Fitting a nanobody to a DUF2605 domain-containing protein

A tryptophan on a helix offers a binder a broad, flat ring to lean on. Our target, a DUF2605 domain-containing protein from an unclassified Leptolyngbya, presents one amid a histidine, an asparagine and other aromatic residues.

Target: MAVMFFPEPSNVPEQPLVQTILEPLLDNFQYWFNEATVLLTAPESNCLDVDNRRTLIERIRVAEKEVATVRVLLAATDGQAGIEPLMVRDWHHLVAQYWQVARQVRQTNYSIQPGDDST

Starting nanobody: QVQLVESGGGSVQAGGSLRLSCAASGSTSSINAMAWFRQAPGKGREGVAVIQMDIYYADAVKGRFTISQDNAKNTLYLQMNSLKPEDTAMYYCAAAFLVLRPQDVFKPELYQYWGQGTQVTVSS

A model of the two together, with the target as the first chain:
């Protein structure tokens, strides 16, 4: 639903906005990558194609390392380090992919109470 | 680079309905979350409804208000039914570049773009 405001992969957040909110941005992506890891390693995700699940987990692991690296650079530069907007776009795409998978898992495993997700 | 313009506010009797609109223009492709906030005189801004992947409502408005959007027109809506005097406030449209955590969706400091607001007055 909110993803519909960003239908094209080439959409890149404006650099001044990214720099202004970088700490909350990292916290938000780390939250969603953690949520994705929990879902994709839980038994509920066994309904997913094995290769697609493994690929998504690996992409998330790479993204988590990128977040960790940006945090280290922020600490080392007293908050002056920037981030490439294309990296943020890629992180948004990854979260959107996770949301699609989460809906698929929810529909497959929780048809009685679709809003009661245990992940 | 995003402009938000609210409309649809006004005065109604308790029990009445209003529909607020928020037209978004500019670099709208960078927005991940849109929300309605409200501020009553002498109080802070409080979240009313948020739409991103899921829809979130404040407890005070659940079952009475409905948030929706029309992506073709870049317009956010708030249908407000069964209005009460305590709903009287300035209503603001807000947009965030972030993908917000569920616990953060009602934090006004995480929204980068704000409209000028539209007044809703509910008389008893």

Numbering runs sequentially along each chain, not by an antibody scheme. That tryptophan is target W99, and the binder's M53 in CDR2 rests on it. Binder N32 in CDR1 hydrogen-bonds to target H92, while CDR3 lies across target L25, N28, Y31 and W32.

Nothing here is measured: structures and binding effects alike are computed predictions. In each round a script makes changes to the best design so far, called the template.

1. Q: Would I55L+L98V+V99T be a gain or a loss for predicted binding? A: A loss. In the template's CDR3, L98 rests on target L25, and V99 sits among target W32, V95 and W99; I55 in CDR2 has no lasting contact. The variant cannot be placed reliably. Shortening the leucine and bringing a hydroxyl into a greasy patch may both contribute.

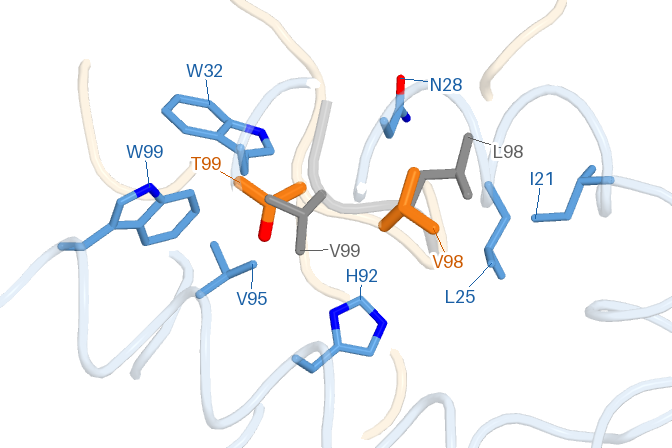
V99T and L98V overlaid on the template's pose, with old side chains gray, new ones orange and target residues, including L25, W32, V95 and W99, blue. Only one of the repeated predictions is pictured each time, with dashes for its possible hydrogen bonds; some don't hold up in repeat predictions, and the text doesn't count them.

2. Q: Is predicted binding impaired by S27T+I31T+N32E? A: Yes, severely. Of these CDR1 residues, S27 has no steady partner, I31 grazes target A2, and N32 hydrogen-bonds to target H92. No dependable pose emerges afterward. A longer, charged glutamate may not reproduce that bond, though its effect is not isolated.

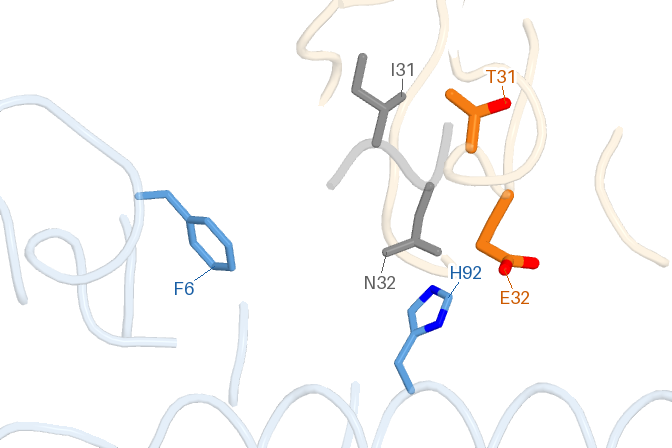
N32E and I31T with target F6 and H92.

3. Q: Does D104F+L110I leave modelled binding intact? A: No, it greatly impairs it. In CDR3, L110 lies against target P24, while D104 makes no regular contact. The variant's position is uncertain. Isoleucine's earlier branching may fit the proline poorly, or exchanging a charge for a ring may disturb the loop.

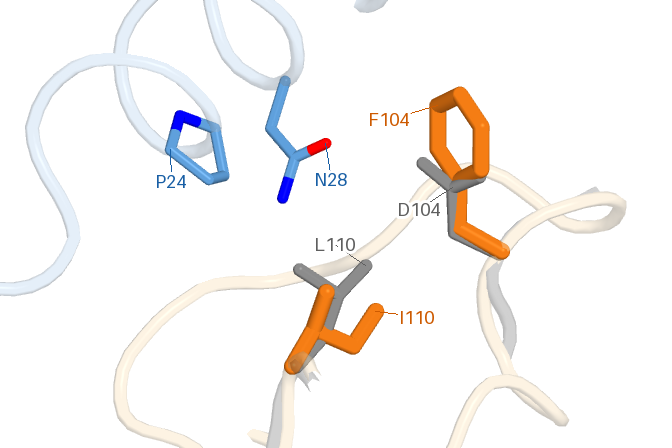
L110I and D104F overlaid on the template's pose, with target P24 and N28.

4. Q: Would D54G+R101K be a predicted gain or loss? A: A gain, and this becomes the template. In CDR3, K101 keeps the arginine's packing against target N28 and Y31 and adds a backbone hydrogen bond to N28 as the pose shifts. In CDR2, D54 skims target R106, whereas G54 skims target W99. A slimmer lysine may let the loop settle closer, but glycine's flexibility could also help.

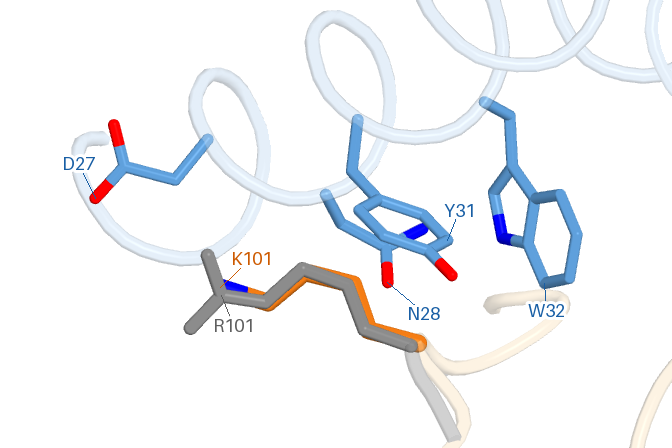
R101K with target D27, N28, Y31 and W32.

5. Q: Is computed binding impaired by L98M+L100V? A: Yes, heavily. The template's L98 now nestles against target L25, N28 and F29, and L100 brushes target N28 and W32. The variant finds no convincing placement. Both CDR3 changes remain hydrophobic, which suggests that shape matters here as well as greasiness.

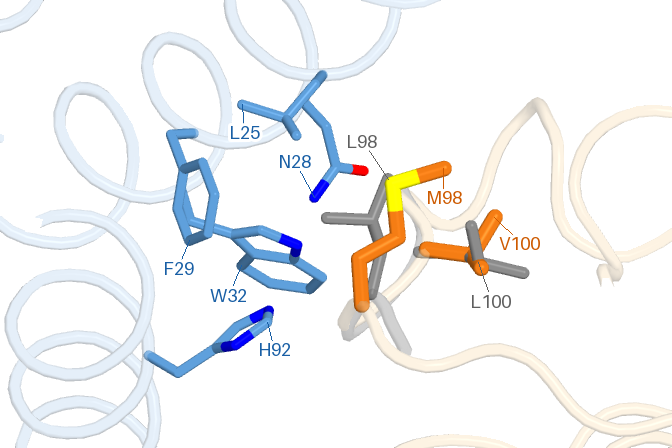
L98M and L100V overlaid on the template's pose, with target L25, N28, F29 and W32.

6. Q: Does G54M+P102W leave predicted binding intact? A: No, it weakens it sharply. Binder P102 sits against target Y31 and W32, while G54 only just reaches target W99. With both enlarged, no trustworthy pose is found. Tryptophan may crowd the target's rings, and losing proline may loosen CDR3.

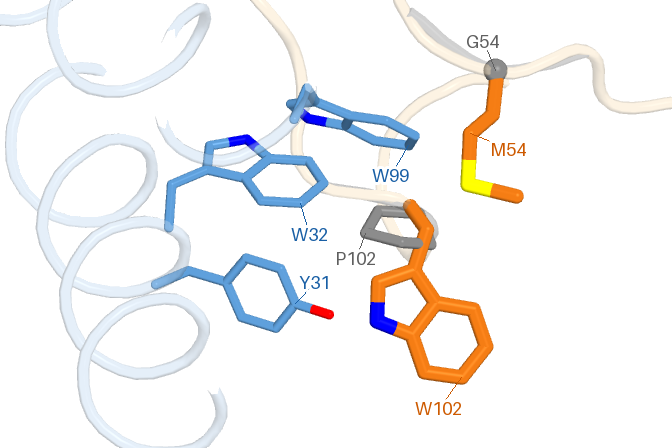
P102W and G54M overlaid on the template's pose, with target Y31, W32 and W99.

7. Q: Would F97H+V99M+Q103I be a gain or a loss for modelled binding? A: A large loss. In the template's CDR3, F97 makes a backbone hydrogen bond to target H92, and Q103 grazes target Y31. V99 fits against target W32 and V95, with backbone bonds to N28 and W32. The new contacts are unresolved, but methionine may be too long for the valine's niche.

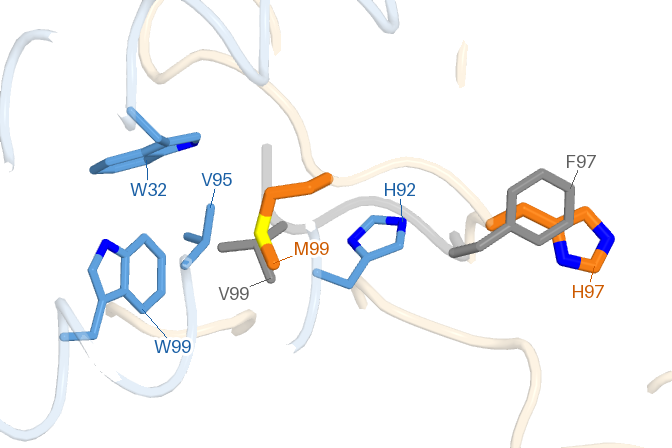
V99M and F97H with target W32, H92, V95 and W99.

8. Q: Is binding expected to be impaired by L98F+K101F? A: Yes, greatly. Rigid rings replace the leucine lying on target L25, N28 and F29 and the lysine lying along target N28 and Y31, and the nanobody has no clear docking position. Perhaps both sites need narrower side chains, despite their aromatic neighbours.

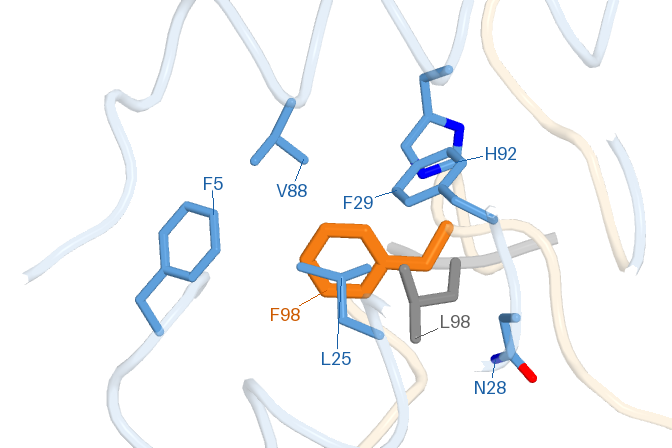
L98F with target L25, N28, F29, V88 and H92.

9. Q: Does N32H+F97H leave computed binding intact? A: No, it falls steeply. Both template residues meet target H92, N32 lightly and F97 through a backbone hydrogen bond. The variant cannot be positioned with confidence. Histidine at 97, smaller and more polar than phenylalanine, may support the loop poorly, although it again arrives in company.

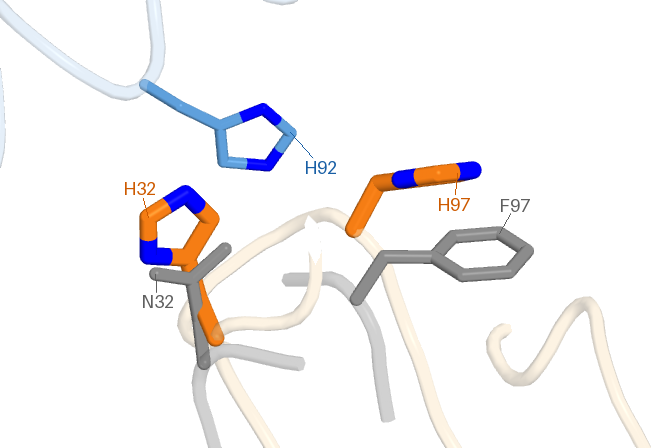
F97H and N32H with target H92.

10. Q: Would F97Y+P102L+Q103L be a predicted gain or loss? A: A heavy loss. These CDR3 positions supply, respectively, a backbone bond to target H92, packing on target Y31 and W32, and a faint touch on Y31. None can be confirmed in the variant. As in round 6, removing the stiff proline is a plausible cause.

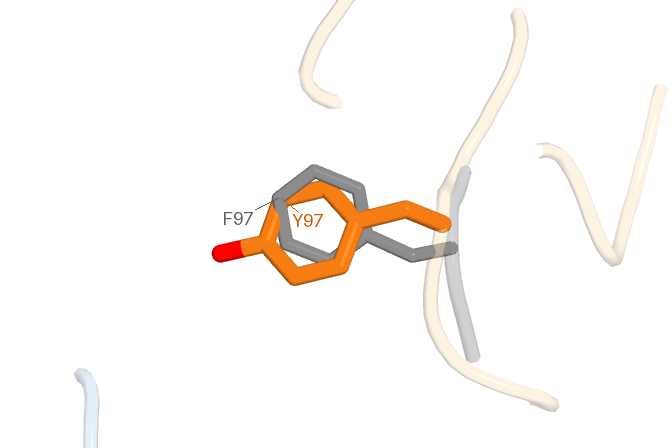
F97Y overlaid on the template's pose, with no target residue near enough to draw.

11. Q: Is modelled binding impaired by M53R+V99Y? A: Yes, severely. Binder M53 covers target A96 and W99, and binder V99 tucks against target W32 and V95. No reliable arrangement follows. Arginine brings charge to a nonpolar patch, and tyrosine probably overfills the valine's space; either could be responsible.

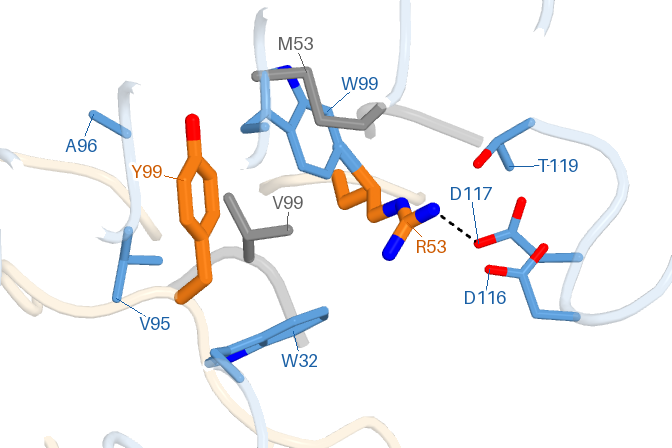
V99Y and M53R with target W32, V95, A96 and W99.

12. Q: Does Y56Q+L100N leave predicted binding intact? A: No, it impairs it badly. Y56 in CDR2 only brushes target W99, and L100 in CDR3 only brushes target N28 and W32, yet the variant has no settled pose. Such light contacts do not explain so large a loss.

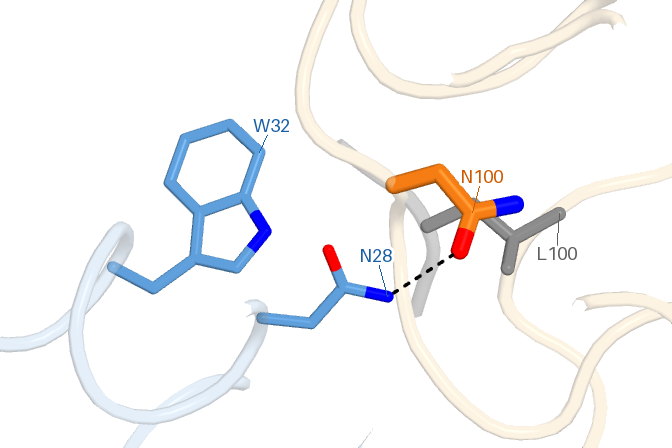
L100N with target N28 and W32.

13. Q: Would M53F+G54D+Q103A be a gain or a loss for computed binding? A: A gain, and all three enter the template. F53 keeps methionine's partners, target A96 and W99, and its flat ring may suit the tryptophan better. The restored D54 also presses on W99, while A103 gives up a slight contact with target Y31. The pose shifts, bringing binder F97 onto target V18 and binder Y113 onto target L17, and no single change can claim the credit.

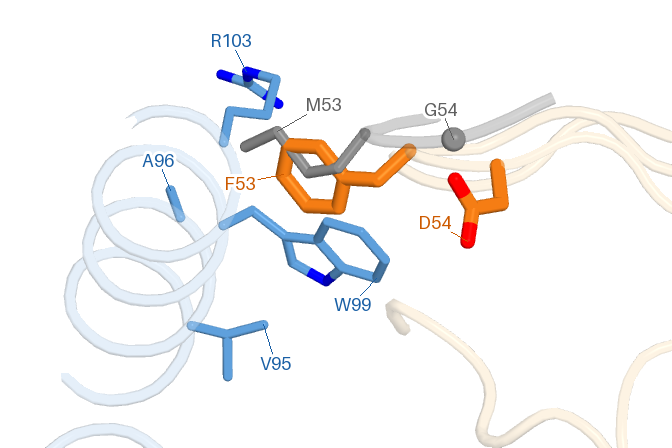
M53F and G54D with target V95, A96, W99 and R103.

14. Q: Is predicted binding impaired by F97Y+D104P? A: Yes, strongly. Binder F97 packs against target L17, V18, I21 and L25; in the variant's different pose, Y97 retains only the backbone bond to target H92. P104 loses the hydrogen bond that D104 now makes to target N28. The hydroxyl is probably unwelcome among greasy residues, and proline's side chain cannot replace aspartate's bond.

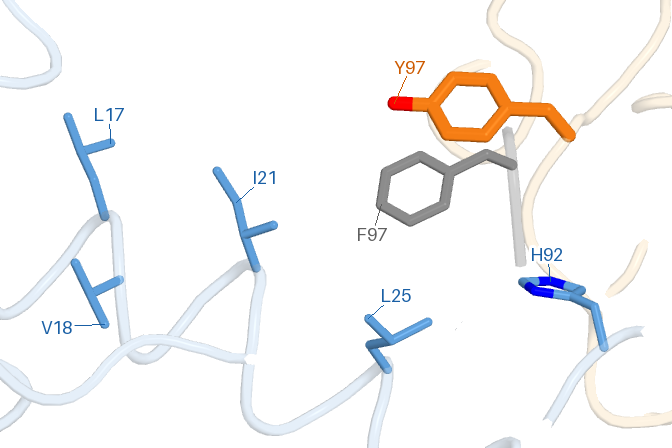
F97Y with target L17, V18, I21, L25 and H92.

15. Q: Does F97W+V99P leave modelled binding intact? A: Yes, and it improves it, so both are kept. W97 packs against target L25, V88 and H92, leaving L17, V18 and I21. P99 adds target F29, H92 and W99 to valine's W32 and V95, and both positions keep their backbone bonds. As the pose shifts, binder N32 and Q52 reach target W99, and F53 reaches target A102; binder F53, D54 and L98 lose their packing on target A96, W99 and I21, respectively. The larger ring may bridge the helices while compact proline braces the loop, but their effects are not separated.

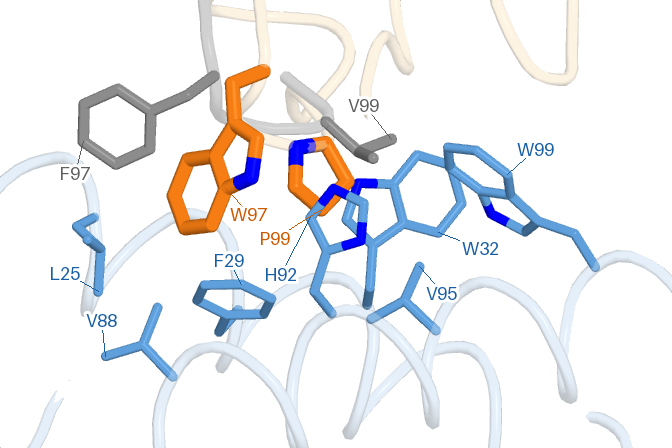
F97W and V99P with target L25, F29, W32, V88, H92, V95 and W99.

The design from round 15 is the best overall, predicted to bind far better than the start, with a confidently modelled interface. It carries M53F+F97W+V99P+R101K+Q103A, position 54 having returned to aspartate.

Final nanobody: QVQLVESGGGSVQAGGSLRLSCAASGSTSSINAMAWFRQAPGKGREGVAVIQFDIYYADAVKGRFTISQDNAKNTLYLQMNSLKPEDTAMYYCAAAWLPLKPADVFKPELYQYWGQGTQVTVSS

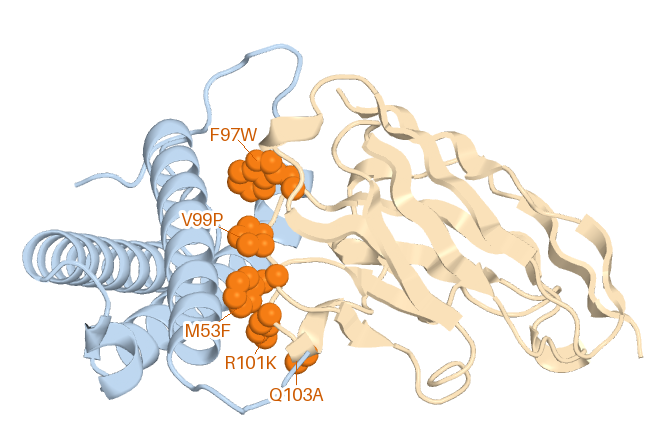
The whole final complex, with the target pale blue, the binder pale orange and side chains that differ from the start as orange spheres.

So what does this target want? The predictions favor a closely fitted CDR3: a large, mostly nonpolar aromatic at 97 against target L25, V88 and H92, leucine at 98 against target L25 and F29, and a compact nonpolar residue at 99 among target W32, V95 and W99. Lysine at 101 and proline at 102 cover target Y31, and aspartate at 104 bonds to target N28. Backbone hydrogen bonds to target N28, W32 and H92 secure the loop.

Outside CDR3, they favor phenylalanine at 53 on target W99, with binder D54 forming a salt bridge to target R106 and binder N32 bonding to target H92.

They disfavor designs with histidine or tyrosine at 97, long or polar side chains at 99, arginine at 53, or replacements for binder N32, L98, L100, P102 and D104. Because every round combines changes, these preferences are inferences about each position.